# Mutating a minibinder against bacterial ribonuclease P protein

The target, the protein component of ribonuclease P: MEGLINRKFRLTKRTDFERVRREGTSYAHPLIVLVACRSEVSPEQAAPENGPNETPERLRIAVAAGKSIGNAVARNYAKRRMREAIRPLIAYMVTGWDLLFLARRPQQKADFEALQHAVKTVLRRAKLLKETR

The starting binder, 64 residues long: QSILELLISLIDEYDVEVFDQERGTFSKPMTEAAREEIRRELASAPPESPAEFLRVFMRILSAQ

Here is the predicted structure of the unmutated complex.
Amino acid sequence: MEGLINRKFRLTKRTDFERVRREGTSYAHPLIVLVACRSEVSPEQAAPENGPNETPERLRIAVAAGKSIGNAVARNYAKRRMREAIRPLIAYMVTGWDLLFLARRPQQKADFEALQHAVKTVLRRAKLLKETR
Amino acid sequence: QSILELLISLIDEYDVEVFDQERGTFSKPMTEAAREEIRRELASAPPESPAEFLRVFMRILSAQ
């Protein structure tokens, strides 16, 4: 009994660790959706044994706009505005994460300051901004 | 679950650019080959959360 319980408990506990390490969070704002997850080490980067304790310190950010935003011109504009709102914040963002910002339709009528505030808000809620400087 | 449903429903509609910190700039948009691979992976192993969606999404986009 004890041996069986220990193996079952260990497997379940290990599975939970792997899931927690891979899971992120999502944050909806009227103007944007942020989805975040921990970055995974690529198979090529995981090969060297000399760096088993080092995780790549990278930050990858996707900006996306769907057809509900409008035609290609409108979608490119939405992506550009999000890139501009995100760019000044990158130096203050926690590394080791993959992020997706998805434009929502109300963004079309929001001024740039409102978009900047929305980006800061979702990043702060996700705890992806570095603490006190 | 509504965020996950939104993300999945927009796979065919995504127009995406990725910022790479080492390059300091946003990369080219998603190719149609990458879009098809994402669709295939999600059909074979449907994600249970927005984070699972994003993990597949970024893995394939980074490899295009």
């Amino acid at each position: 009994m004890e041996g069986l319980i220990n193996r079952k408990f260990r497997l379940t506990k290990r599975t939970d660790f792997e899931r927690v390490r891979r899971e992120g969070t999502s944050y909806a704002h009227p103007l944007i959706v942020l989805v975040a997850c921990r970055s995974e080490v690529s198979p090529e980067q995981a090969a060297p044994e000399n760096g088993p304790n080092e995780t790549p310190e990278r930050l990858r950010i996707a900006v996306a706009a769907g057809k509900s935003i409008g035609n290609a011109v409108a979608r490119n504009y939405a992506k550009r505005r999000m890139r501009e709102a995100i760019r000044p914040l990158i130096a203050y963002m926690v590394t080791g994460w993959d992020l997706l910002f998805l434009a929502r339709r109300p963004q079309q009528k929001a001024d740039f300051e409102a978009l900047q505030h929305a980006v800061k808000t979702v990043l702060r809620r996700a705890k992806l901004l570095k603490e006190t400087r | 679950q509504s965020i996950l449903e939104l993300l999945i429903s927009l796979i065919d509609e995504y127009d995406v650019e990725v910022f790479d910190q080492e390059r300091g700039t946003f990369s080219k948009p998603m190719t149609e080959a990458a879009r098809e691979e994402i669709r295939r992976e999600l059909a074979s192993a449907p994600p249970e959360s927005p984070a699972e969606f994003l993990r597949v999404f970024m893995r394939i986009l980074s490899a295009q």

The site spans a target sheet, including V35 and L59 to G66, and a neighbouring helix carrying R75, K79, R83 and I90. The binder pairs its strand with that sheet and rests its first and third helices on it. All structures and outcomes here are computed predictions, untested by experiment.

Each mutant is compared with the parent sequence, the best design so far. Residues belong to the binder unless marked as the target's.

## 1. Q21K

Loop residue Q21 touches target L59 and hydrogen-bonds to its backbone. Does predicted binding drop with Q21K?

No, it holds about steady. K21 bonds to target L59 through its own backbone and reaches target T95, while D15 loses its salt bridge to target R75. Gains and losses may cancel.

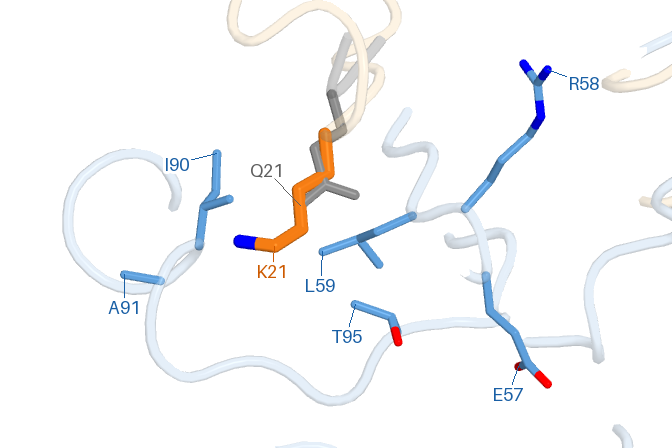
Q21K near target L59 and T95, with the old side chain gray, the new orange and target residues blue. In every panel, a dashed line is a polar contact in that particular model; the text goes by what most predictions agree on, which may be fewer bonds.

## 2. R55H

R55, in the third helix, forms a salt bridge with target E40. Would R55H tighten or loosen the modelled grip?

Neither, likely. Histidine still touches target E40 without the bridge, suggesting that this charge pair adds little.

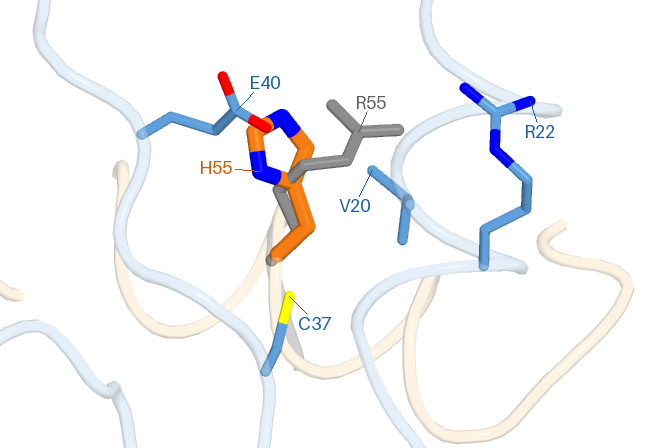
R55H near target C37 and E40.

## 3. Q21E/E48A/L54I/M58I

Q21 meets target L59, and loop residue E48 has no steady partner. In the third helix, L54 covers target V35 to C37 and D98 to L100, and M58 meets target R60, A62 and D98. How would predicted binding shift with these mutations?

It would likely weaken. I54 loses target A36, C37 and L99, I58 loses target A62, and E21 loses the hydrogen bond. Isoleucine's early branching may fit the sheet poorly, though no mutation is isolated.

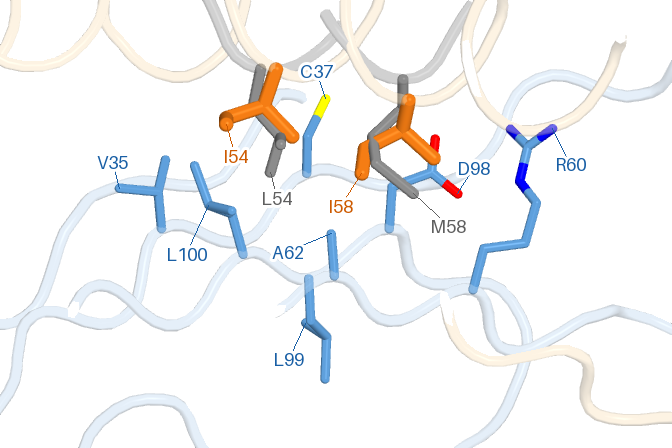
L54I and M58I near target V35, R60, D98 and L100.

## 4. E13Q/Y14V/F19H/M58L

Around the strand, E13 touches target K67, Y14 target L102, and F19 target I61 and I90. M58 lies on target R60, A62 and D98. Can this mutant out-bind the parent sequence?

No, it is predicted to fall far short. V14 moves to target A65 and G66, and L58 loses target A62, while Q13 and H19 keep their partners. Reduced hydrophobic burial is a plausible shared cause.

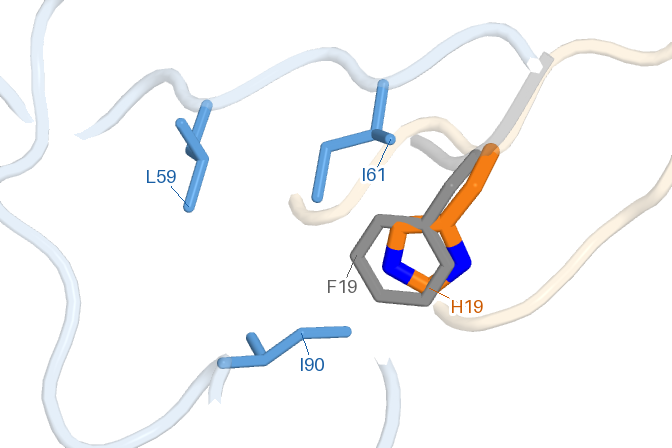
F19H near target I61 and I90.

## 5. F53P

F53, in the third helix, makes no lasting target contact. Does F53P help, hurt or do neither?

It hurts predicted binding. P53 makes no lasting contact either. Proline lacks a backbone NH and much of phenylalanine's bulk, so it may disturb the binder's own fold.

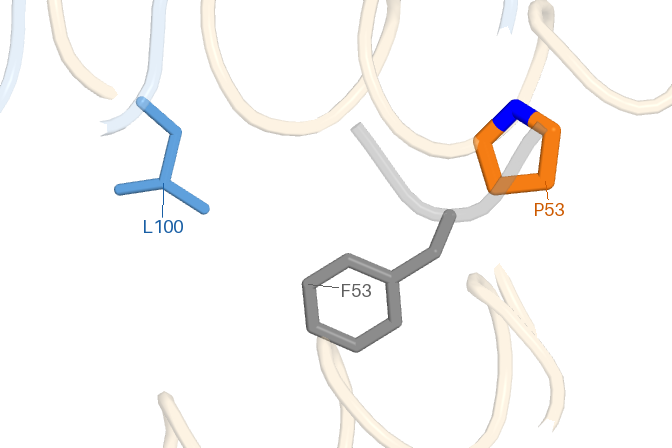
F53P near target L100.

## 6. V16Y/E17P/F19I/Q21E

Strand residue V16 grazes the target, while E17 pairs with target V63 and forms salt bridges with target K79 and R83. F19 and Q21 bond to the target backbone at I61 and L59. Does predicted binding drop in this mutant?

Yes, it drops. P17 and E21 lose steady contact, and Y16 and I19 only skim the surface. Proline cannot donate a backbone hydrogen bond, which may help unzip the pairing.

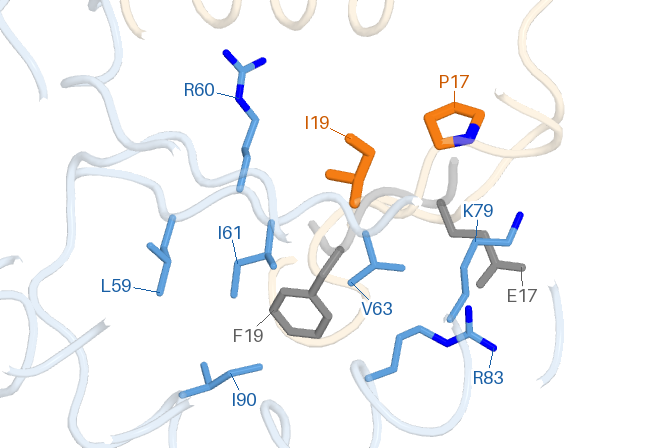
E17P and F19I near target I61, V63, K79 and R83.

## 7. L7Y

L7, in the first helix, rests on target V35. Would L7Y tighten or loosen the modelled grip?

Loosen it. Y7 finds no steady partner, perhaps because its hydroxyl-tipped ring suits this nonpolar spot poorly.

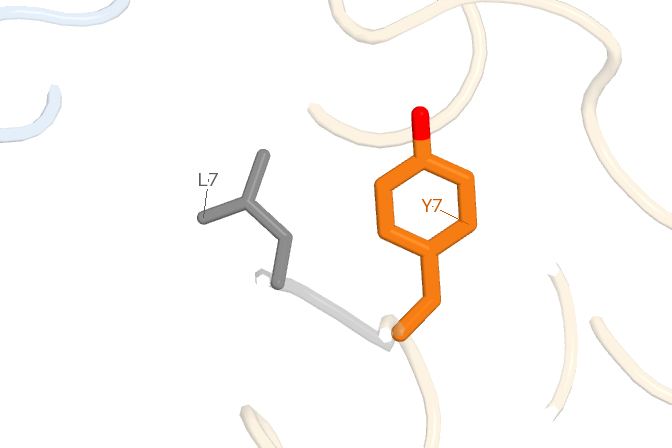
L7Y, with the old binder laid onto the new pose and no target residue near enough to draw.

## 8. L7A/E13I/F19N/Q21E

L7 touches target V35, E13 target K67, F19 target I61 and I90, and Q21 target L59. How would predicted binding shift with all four replaced?

It would likely weaken greatly. The binder shifts, bringing I13 to target A64 and E21 to target R58. A7 loses contact and N19 keeps only its backbone bond, so lost hydrophobic anchoring may be responsible.

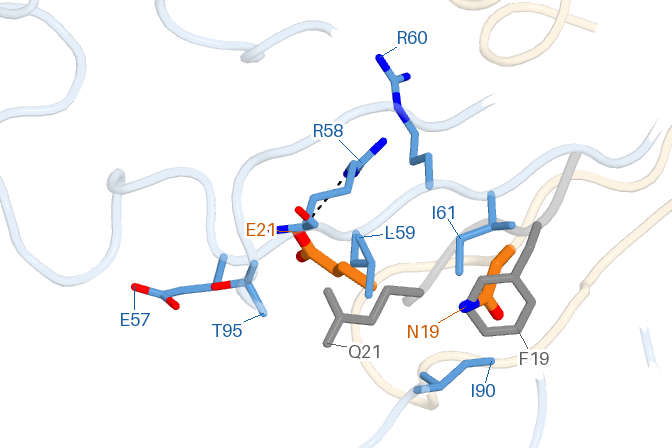
F19N and Q21E near target R58, I61 and I90.

## 9. A51T

A51, in the third helix, brushes target E23, G24 and V35 to C37. Can A51T out-bind the parent sequence?

No, the prediction is roughly a tie. Threonine touches just as lightly, suggesting spare room here.

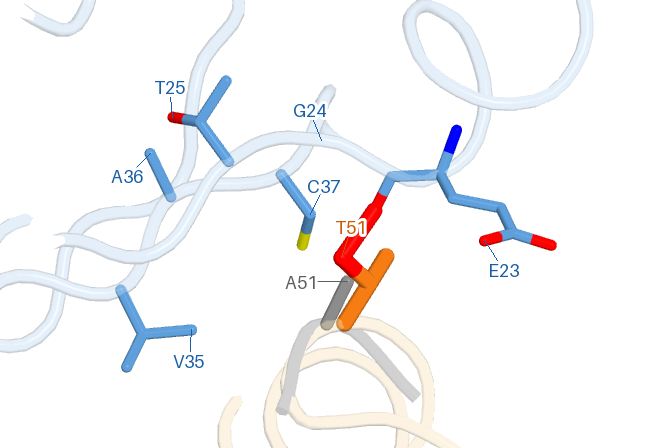
A51T near target G24, T25 and C37.

## 10. L10M/Q21N/F26S/L54R

First-helix L10 grazes target L102, Q21 meets target L59, loop residue F26 meets target V63 and R83, and L54 covers the patch around target V35 and L100. Does this combination help, hurt or do neither?

It hurts predicted binding badly. The binder has no reliable placement, so new contacts cannot be read. Forcing arginine's charge onto a largely nonpolar patch is one possible cause.

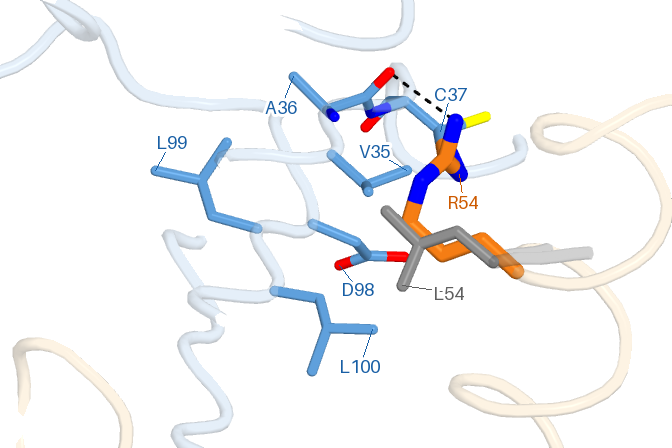
L54R with target V35, C37, D98 and L100.

## 11. A51E

A51 lies lightly against target C37 and its neighbours. Does predicted binding drop with A51E?

No, it stays about level. Glutamate settles against target C37 without evident benefit, again suggesting a tolerant position.

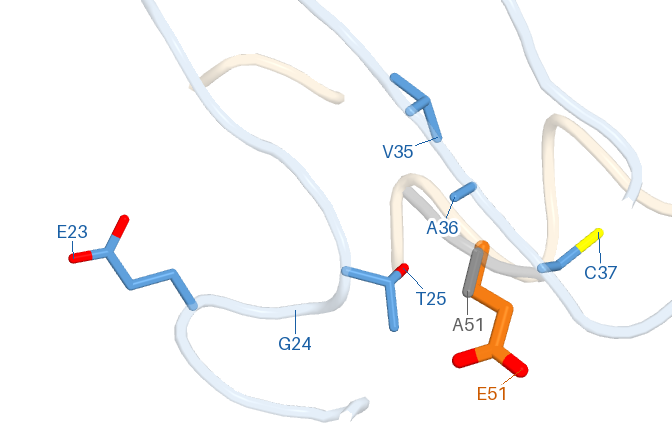
A51E near target E23, V35 and C37.

## 12. F26V

F26 leans on target V63 and R83. Would F26V tighten or loosen the modelled grip?

Neither, likely. V26 loses both contacts, but V16, Q21 and E22 pick up target A64, I90 and R58 respectively, which may compensate.

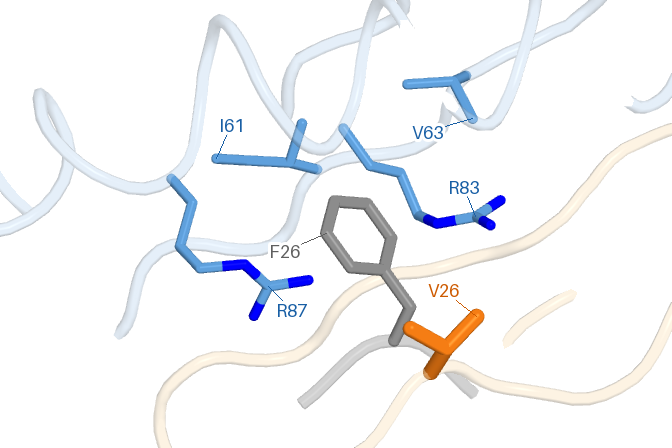
F26V near target V63 and R83.

## 13. L7F

L7 sits against target V35. How would predicted binding shift with L7F?

It would probably not shift. F7 only grazes target V35. Since this ring is tolerated, tyrosine's setback may stem from its hydroxyl.

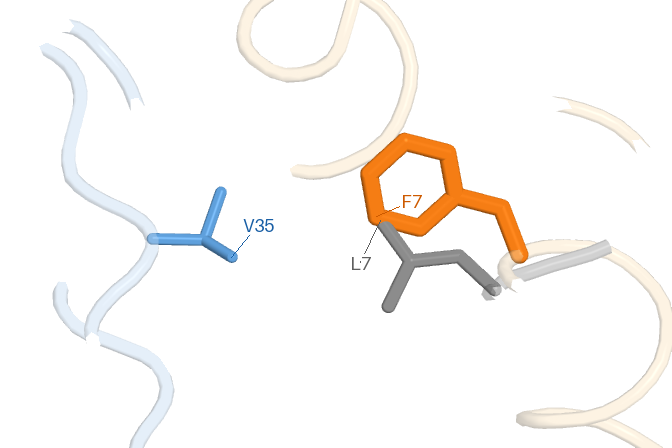
L7F near target V35, with the old binder laid onto the new pose.

## 14. V16Y

V16 skims target A62 to A64 and K79. Can V16Y alone out-bind the parent sequence?

No, it is predicted to fall short. Y16 gains contact with target A64, so the contacts do not explain the loss. The large ring may crowd the paired strands.

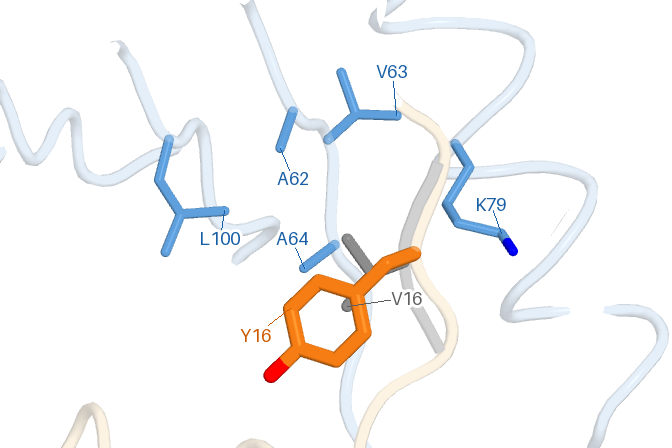
V16Y near target A62, V63 and A64.

## 15. L10F/E13N/E17M/D20S

L10 grazes target L102, E13 touches target K67, E17 engages target V63, K79 and R83, and loop residue D20 has no steady partner. Does this set help, hurt or do neither?

It hurts predicted binding. F10 reaches target G66, N13 keeps its partner and S20 brushes target L59. M17 touches target R83, but positions 15 and 17 both lose their backbone pairing and salt bridges, a likely cause.

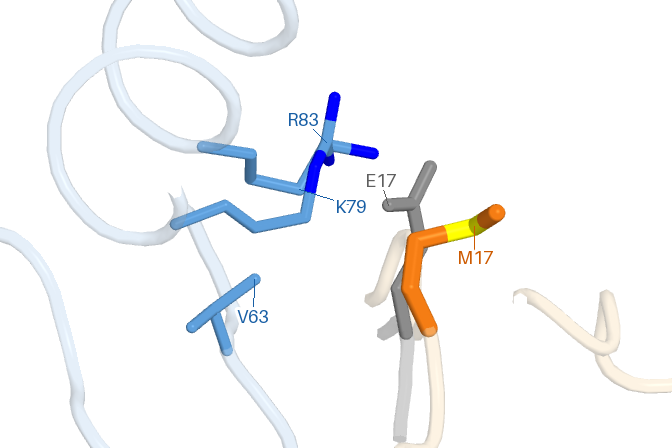
E17M near target V63, K79 and R83.

## 16. V18A

Strand residue V18 lightly touches target I61 and A62. Does predicted binding drop with V18A?

No, it climbs, and this mutant replaces the starting binder as the parent sequence. A18 touches just as lightly, but L10 gains target L100 and A51 gains target C37. The smaller side chain may let the helices settle closer.

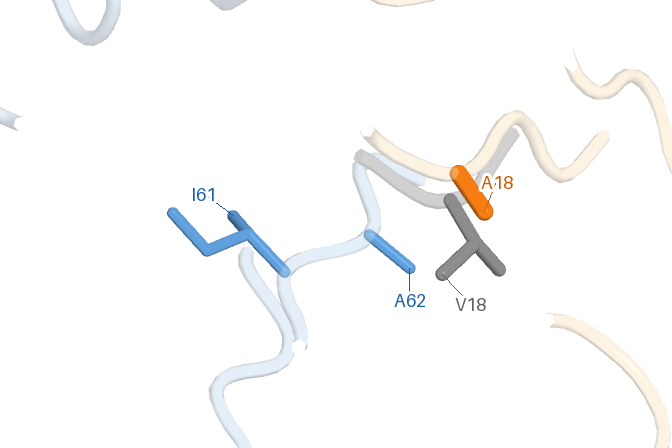
V18A near target I61 and A62.

## 17. Q21P/S27P/K28R/S44A

Q21 hydrogen-bonds to the backbone of target L59. Loop residues S27 and K28 and second-helix S44 lack steady target contacts. Would these mutations tighten or loosen the modelled grip?

Tighten it, and all four join the parent sequence. P21 nestles against target L59, I61 and I90, and P27 meets target R83, while R28 and A44 remain unengaged. F19 trades target I90 for target R83, I86 and R87. The prolines may stiffen the loop and add packing, though neither is tested alone.

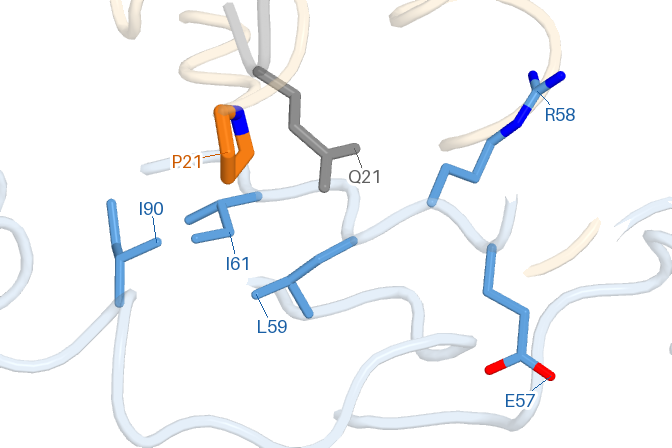
Q21P near target L59, I61 and I90.

## 18. Q1L/E17F/P21V/A51N

Terminal Q1 has no steady partner, E17 engages target V63, K79 and R83, P21 covers target L59, I61 and I90, and A51 grazes target C37. How would predicted binding shift with this set?

It would likely weaken sharply, so the parent sequence stays. L1 remains free, V21 loses target I61 and N51 meets target C37. In a shifted pose, F17 pairs with target I61, without salt bridges, and F19 loses target R83, I86 and R87. The new ring may take F19's place and pull the strand out of register.

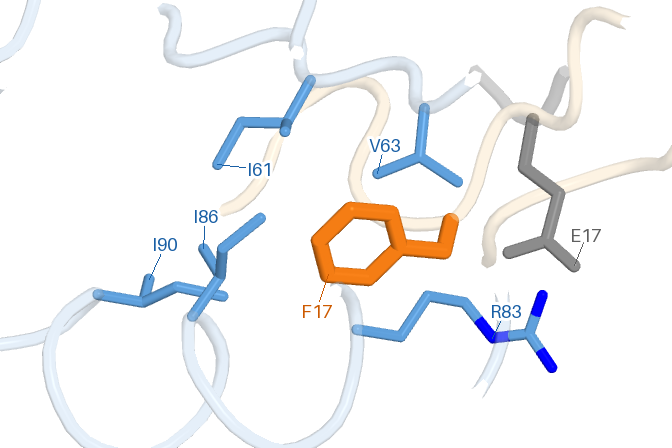
E17F near target I61, V63, R83 and I86, with the old binder laid onto the new pose.

## What this target wants

The best design carries V18A/Q21P/S27P/K28R/S44A and is predicted to bind far better than the start, with a confidently modelled interface.

Its sequence: QSILELLISLIDEYDVEAFDPERGTFPRPMTEAAREEIRRELAAAPPESPAEFLRVFMRILSAQ

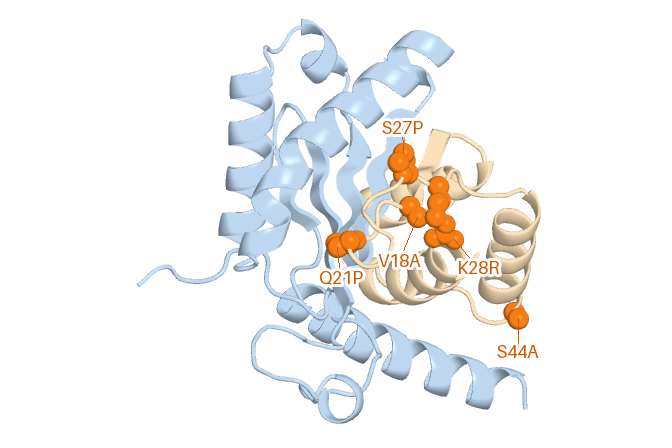
The final complex, with the target pale blue, the binder pale orange and side chains changed from the start as orange spheres.

The predictions favor a binder whose D15, E17 and F19 pair backbones with target A65, V63 and I61. Acidic side chains at 15 and 17 complement target R75, K79 and R83. A small residue suits position 18, and a hydrophobic ring appears to suit 19. Prolines at 21 and 27 are favored as part of a group.

On the target sheet, the favored design places nonpolar L7, L10, L54 and M58 and aromatic Y14, though most evidence for these comes from combined mutations. Positions 26, 51 and 55 tolerate the single changes tried.

The predictions argue against tyrosine at 7 or 16, proline at 53, and combinations that remove the charge at 17 or replace F19 or L54.